Target, an anti-sigma factor antagonist from Chloroflexota: MEIKTKQLKRVDIIELYGRVDSNSAAQLEEAFKAITSEKRFRIVVDMEHLEYISSRGLRALITALKETRRWNRGDVRLCCIPQRIKLDVFDLTGLTPLFKIYSSSVEAVGSF

Starting binder, a nanobody (VHH): DVQLVESGGGLVQPGGSLRLSCAASESISSDDMMAWYRQGPGEQRELVAVILPEDDIIYADSVKGRFTISRDNAKNMVYLLMSNLRPEDTAVYYCNRVLSDPWGQGTQVTVSS

Folding the sequences together gives this model.
Amino acid sequence: MEIKTKQLKRVDIIELYGRVDSNSAAQLEEAFKAITSEKRFRIVVDMEHLEYISSRGLRALITALKETRRWNRGDVRLCCIPQRIKLDVFDLTGLTPLFKIYSSSVEAVGSF
Amino acid sequence: DVQLVESGGGLVQPGGSLRLSCAASESISSDDMMAWYRQGPGEQRELVAVILPEDDIIYADSVKGRFTISRDNAKNMVYLLMSNLRPEDTAVYYCNRVLSDPWGQGTQVTVSS
């Protein structure tokens, strides 16, 4: 699993590559903490190359969602979710309505 | 892998309260995400509430302020306290670990005069 981060002027992008399993979910948690510790709360997670995400990986997303939304200071928004991940993970667990989801990173960034 | 048994459902009048229970066959870790879902007649199963590690909680907007999720990890139990029930809360309620495939039979909640 590989995580690439990009810092734009107002928004940070986390790009996920491969499998976010229980062992690698900690890297995702740390990526979120690194961003929020810098007082930055507008985060896009690009899932175009995501192959799998575990419940611990979902926990990292939801925890970051809660943290960034405190005091209306930001959000975690998702883009480019592969159809299989959308159906098998987000729709199946009922978590889809919690997130704002976009078809491209440009749209997700522009939504802020 | 974890077997989950829901209970506590029943028939209740609008404005009433119920407490649902979910017993797990195996230990529930403080790191687990546990959730209640519900499915009304002819509807898709929807999330009601999820309890995150360290008891951080997210509710669906439709139940916020009326329902309370909690857990007792020592007893392998998850609870849903439902207050001020409405006819639209009528559904079969399911408890599950997030991303767990096996679902229990659920417990029926019917809100009707």
């Amino acid at each position: 699993m590989e995580i690439k981060t990009k810092q734009l002027k107002r928004v940070d992008i986390i790009e996920l590559y491969g499998r976010v399993d229980s062992n690698s979910a900690a890297q995702l948690e740390e990526a979120f903490k690194a961003i929020t510790s810098e007082k930055r709360f507008r985060i896009v997670v690009d899932m175009e190359h995501l192959e799998y995400i575990s419940s611990r990986g979902l926990r990292a997303l939801i925890t970051a969602l809660k943290e960034t939304r405190r005091w209306n200071r930001g959000d975690v928004r998702l883009c480019c979710i592969p159809q299989r991940i959308k159906l098998d993970v987000f729709d199946l667990t009922g978590l889809t309505p919690l997130f704002k989801i976009y078809s491209s990173s440009v749209e997700a960034v522009g939504s802020f | 892998d974890v077997q989950l048994v829901e209970s506590g459902g029943g028939l209740v009048q609008p404005g009433g309260s119920l407490r649902l229970s979910c017993a797990a066959s195996e230990s529930i870790s403080s790191d687990d995400m546990m959730a209640w879902y519900r499915q009304g007649p002819g509807e898709q199963r929807e999330l009601v509430a999820v309890i995150l590690p360290e008891d951080d909680i997210i509710y669906a907007d439709s139940v916020k302020g009326r329902f309370t999720i909690s857990r007792d990890n020592a007893k392998n139990m998850v609870y849903l306290l439902m207050s001020n029930l409405r006819p639209e809360d009528t559904a079969v309620y399911y408890c599950n670990r997030v991303l767990s495939d096996p679902w229990g039979q659920g417990t029926q909640v019917t809100v009707s005069s």

The site on the target comprises helix residues S55, L58, R59, I62, T63, L65, K66, T93, L95 and L98, with loop residues R70 and G94. It mixes aliphatic side chains with small polar and basic ones. Numbering is sequential along each chain and follows no antibody convention. Every structure and binding effect described here is predicted by computation, not measured. Each variant is built on and compared with the current lead, initially the starting nanobody, which the model cannot place reliably on the target.

The first variant, V98H, changes a CDR3 valine that has no assignable contacts. Predicted affinity is lower. The histidine variant has no dependable placement either, so contacts offer no explanation.

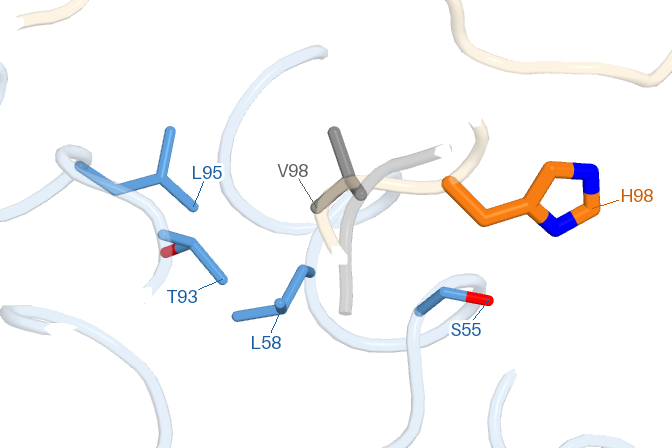
V98H near target S55, L58, T93 and L95, with the old side chain gray, the new one orange and target residues blue. Here and below, any dashes link polar atoms that lie close in one sampled model; the text counts only contacts that most of the models share.

V98Y puts a large aromatic ring at the same position. The modelled interaction gets weaker, and the binder's orientation remains uncertain.

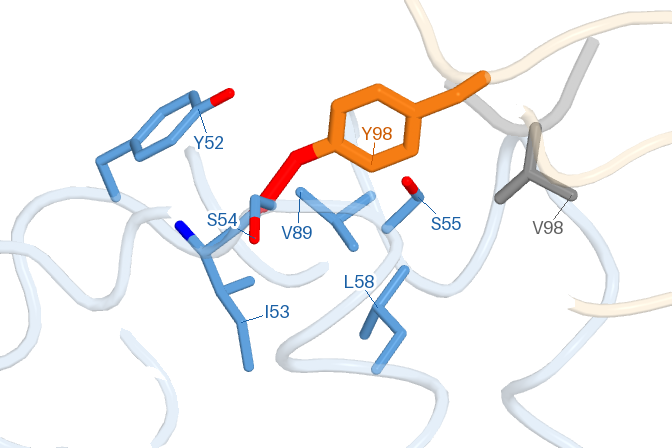
V98Y, with the old binder laid onto the new pose, near target Y52, I53, S54, S55, L58 and V89.

V98A trims that valine to a methyl group. The variant is inferior by the score and still lacks a settled pose. Since both larger and smaller residues do worse, valine's size or branching may suit the position, although no contacts confirm this.

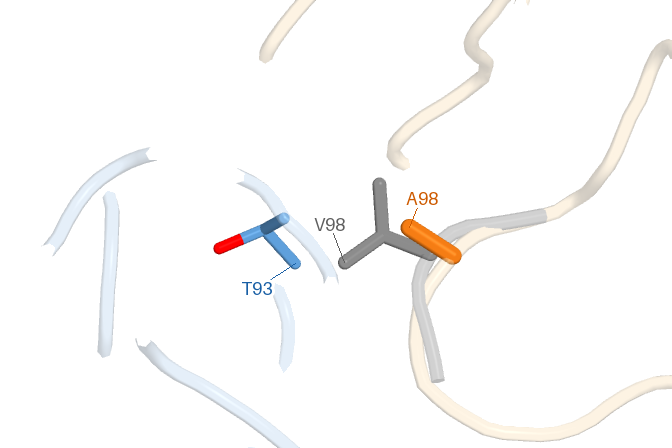
V98A, with the old binder laid onto the new pose, near target T93.

D56R reverses a charge in CDR2, where the aspartate has no established partner. The substitution is predicted to be harmful. Repulsion from the site's basic residues is conceivable, but the complex is too poorly defined to show it.

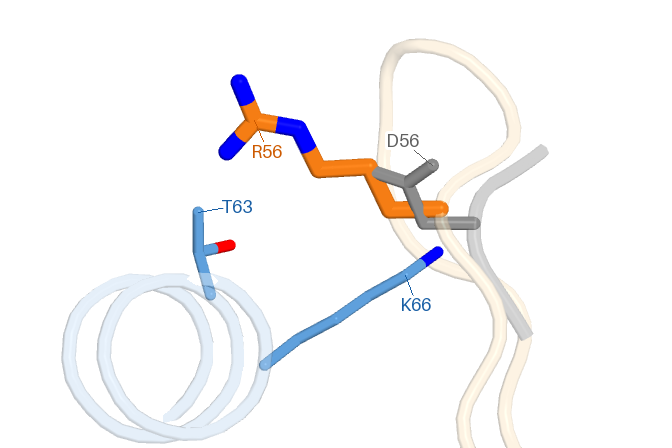
D56R beside target T63 and K66.

D101R makes the same reversal in CDR3, again at an aspartate with no known contacts. Predicted affinity is higher, and this variant becomes the current lead. The binder now takes a defined pose, with R101 lying against target L92. Arginine's long aliphatic stem may supply useful packing, or removing the negative charge may be what matters.

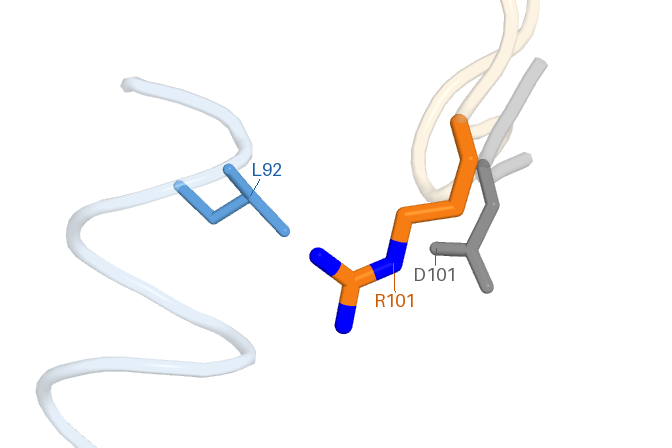
D101R beside target L92.

D31Q + I57S alters two loops. In CDR1, D31 forms a salt bridge with target R59, and in CDR2, I57 makes a backbone hydrogen bond to target K66. The modelled interaction gets stronger, and both substitutions are kept. Q31 has a backbone hydrogen bond to target R59 in place of the salt bridge, and S57 preserves the bond to K66. Binder D56 gains a salt bridge with that lysine, while R101 leaves target L92. This variant alone cannot apportion the credit.

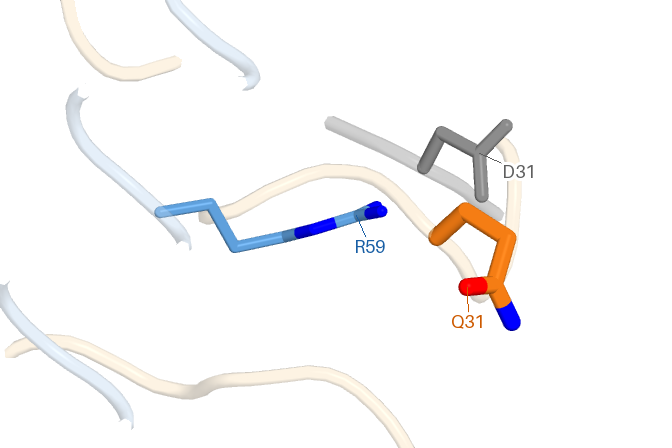
D31Q beside target R59.

Q31D restores aspartate where glutamine makes the backbone bond to target R59. Predicted affinity is essentially unchanged, so Q31 stays. D31 makes both the backbone bond and the salt bridge, suggesting that the charge pair adds little. Because this variant retains I57S without D31Q, the preceding gain probably comes from the serine.

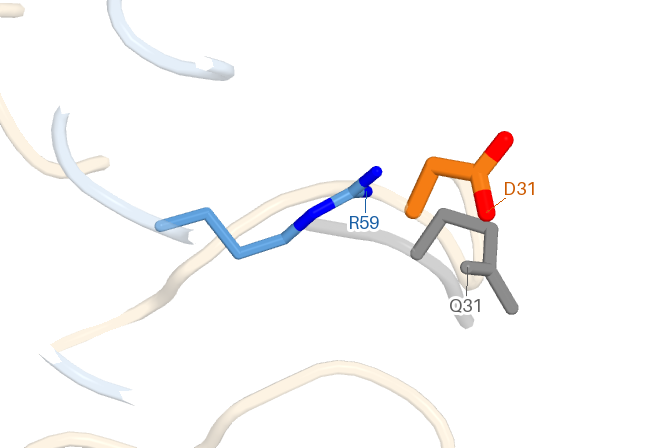
Q31D beside target R59.

L99P replaces a CDR3 leucine that rests against target S55, L58 and T93. It is predicted to be harmless, without benefit, and is not adopted. Proline still meets target S55 and L58 but loses T93, so that contact appears dispensable here.

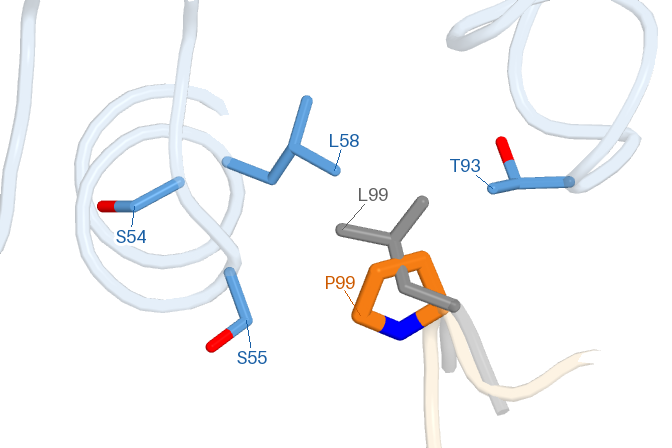
L99P among target S54, S55, L58 and T93.

I58W enlarges a CDR2 isoleucine nestled against target I62, K66 and L98. By the model, this variant is less likely to bind. Tryptophan retains only target L98, probably because its rigid double ring cannot fit where isoleucine sits.

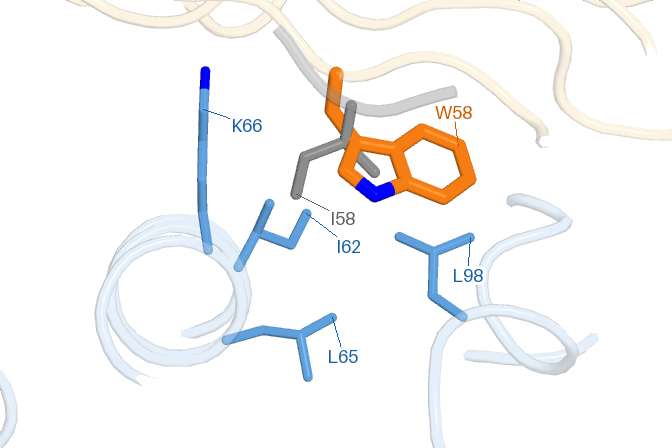
I58W among target I62, L65, K66 and L98.

L99I exchanges the leucine touching target S55, L58 and T93 for its isomer. The modelled interaction holds about level, and the current lead stands. Isoleucine reaches the same partners, consistent with its similar size and hydrophobicity.

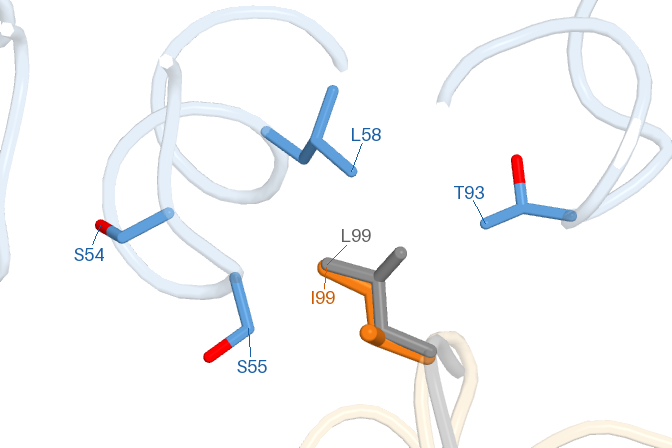
L99I among target S54, S55, L58 and T93.

L52F + L99G changes the CDR2 leucine that contacts target I62 and the CDR3 leucine that contacts target S55, L58 and T93. Predicted affinity is far lower, and the binder loses its defined placement. Phenylalanine could crowd the helix, and glycine could loosen CDR3, but neither substitution is tested alone.

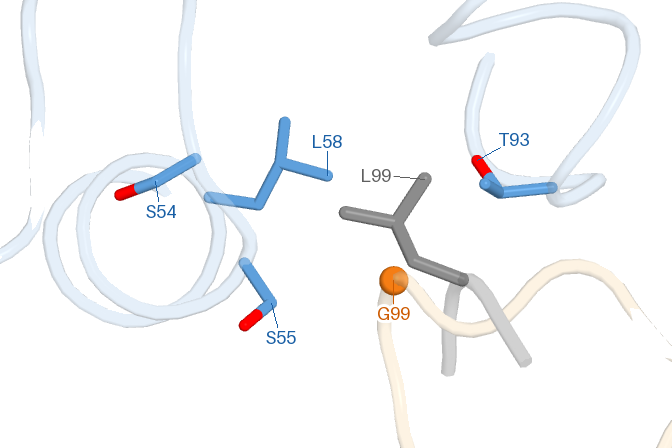
L99G among target S54, S55, L58 and T93.

I58D introduces a carboxylate where isoleucine meets target I62, K66 and L98. The modelled interaction gets weaker. Aspartate only grazes target L98, and binder S57 loses its backbone bond to target K66. Binder Q31 gains packing against target R59, and binder V98 a backbone bond to target S55, but these apparently cannot repay the lost nonpolar packing and hydrogen bond.

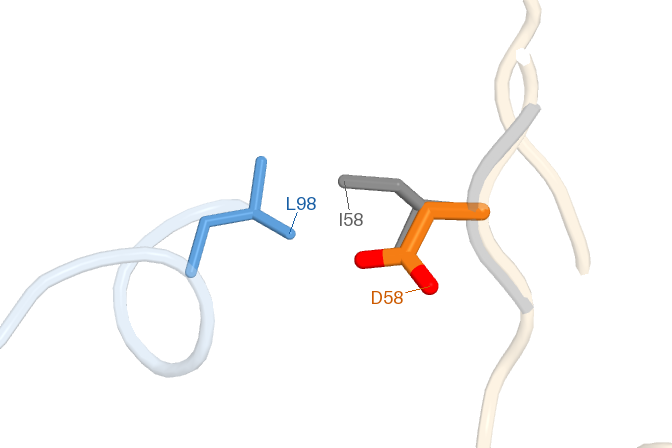
I58D, with the old binder laid onto the new pose, near target L98.

I58L + L99T alters that same isoleucine together with the leucine lying on target S55, L58 and T93. The pair is about equal to the current lead by the score and is not retained. The binder's new leucine holds target I62 and K66 but not L98. T99 touches only target S55, while binder V98 gains target L95. The effects may each be negligible, or they may cancel.

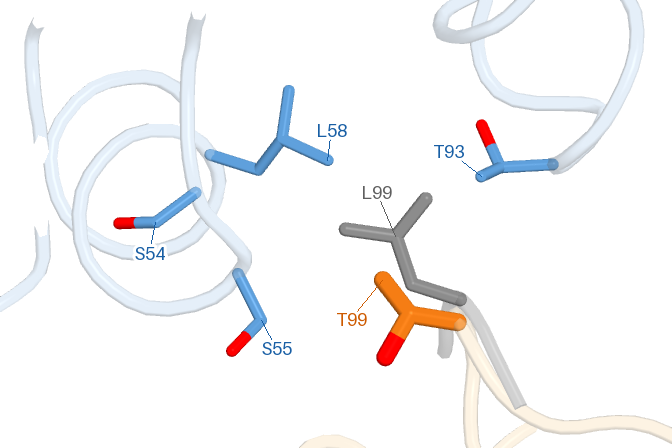
L99T among target S54, S55, L58 and T93.

L52I moves the branch point of the CDR2 side chain that contacts target I62. The substitution is predicted to be helpful and enters the current lead. Isoleucine has the same partner, so the contacts do not explain the gain, though a closer fit is possible.

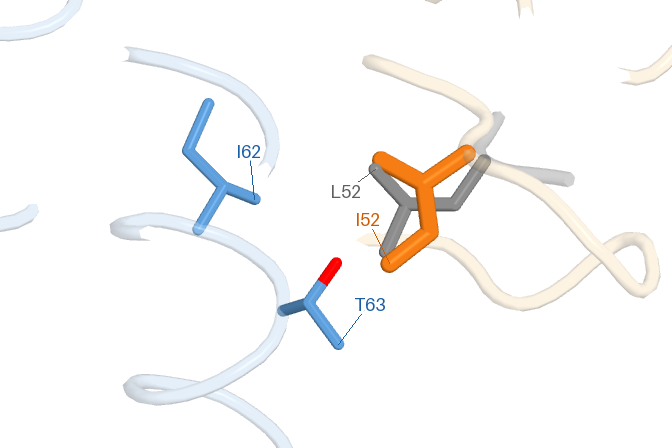
L52I beside target I62 and T63.

L99T, now alone, replaces the leucine spanning target S55, L58 and T93. The variant is superior by the score and is carried forward. Threonine again keeps only target S55, and binder V98 again picks up target L95. A small polar residue may suit the serine while letting the neighbouring valine settle against the target. I58L may have masked this benefit earlier, although L52I is now also present.

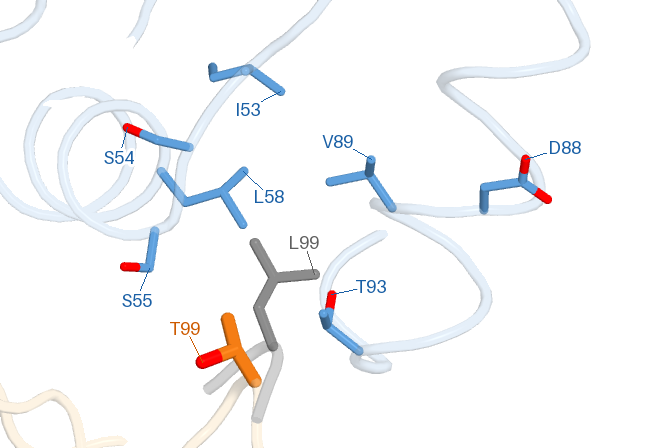
L99T among target I53, S54, S55, L58, D88, V89 and T93.

Y59R replaces a CDR2 tyrosine that just brushes target L98. Predicted affinity stays about the same, and tyrosine is retained. The arginine makes equally marginal contact, suggesting that this position is peripheral.

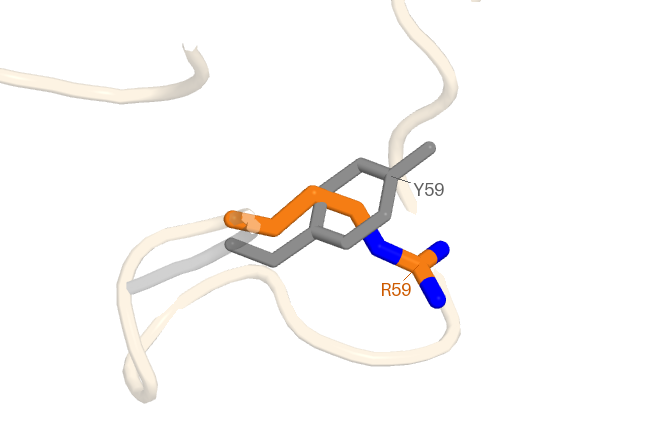
Y59R, with no target residue close enough to be drawn.

E54K + S100G reverses a CDR2 charge and removes a CDR3 side chain, at positions with no persistent target contact. By the model, the variant is more likely to bind, and it becomes the current lead. Neither new residue touches the target steadily, so contacts leave the result unexplained. Altered charge or loop conformation could contribute, and neither substitution can be credited alone.

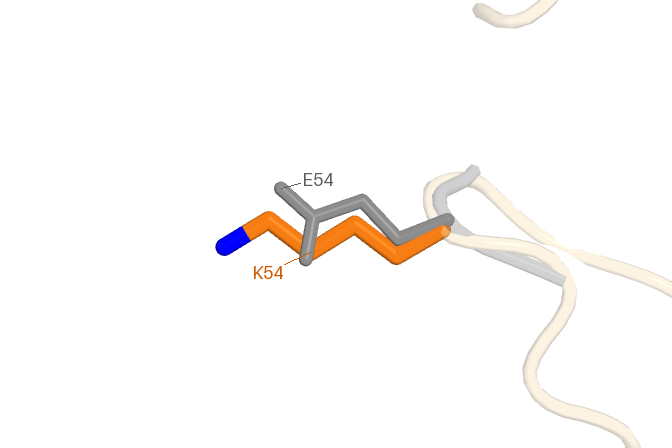
E54K, with no target residue close enough to be drawn.

The best design overall carries D31Q + L52I + E54K + I57S + L99T + S100G + D101R. Its predicted affinity is far higher than that of the starting nanobody, and its interface is modelled with confidence.

Final binder: DVQLVESGGGLVQPGGSLRLSCAASESISSQDMMAWYRQGPGEQRELVAVIIPKDDSIYADSVKGRFTISRDNAKNMVYLLMSNLRPEDTAVYYCNRVTGRPWGQGTQVTVSS

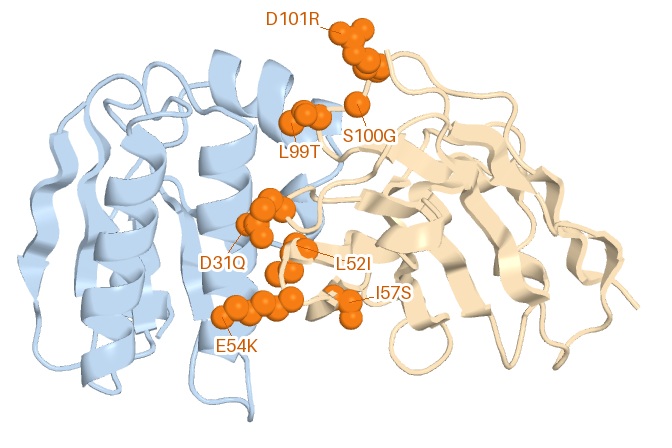
The whole final complex, with the target pale blue, the binder pale orange and side chains that differ from the start as orange spheres.

Against this target, the predictions favor medium-sized aliphatic side chains around target I62. Binder I58 covers target I62, L65, K66 and L98, binder I52 meets target I62 and T63, and binder M33 spans target L58, R59 and I62. The target's basic residues are held by packing and backbone hydrogen bonds: R59 by binder Q31 and P53, and K66 by binder D56 and S57. Serine appears preferable to isoleucine at binder position 57, whereas glutamine and aspartate serve about equally at 31.

On the adjoining patch, the predictions favor valine at binder position 98, against target T93 and L95, and threonine at 99, against target S55. Framework residues complete this face, with Y37 packing against target T93 and bonding to its backbone, and L47 resting on target G94 and L98. The model also prefers binder R101 to aspartate and favors K54 with G100, although none has a steady contact in the final complex. The changes it disfavors are tryptophan or aspartate at binder position 58, the L52F + L99G pair and, as tested on the starting nanobody, arginine at 56 or histidine, tyrosine or alanine at 98.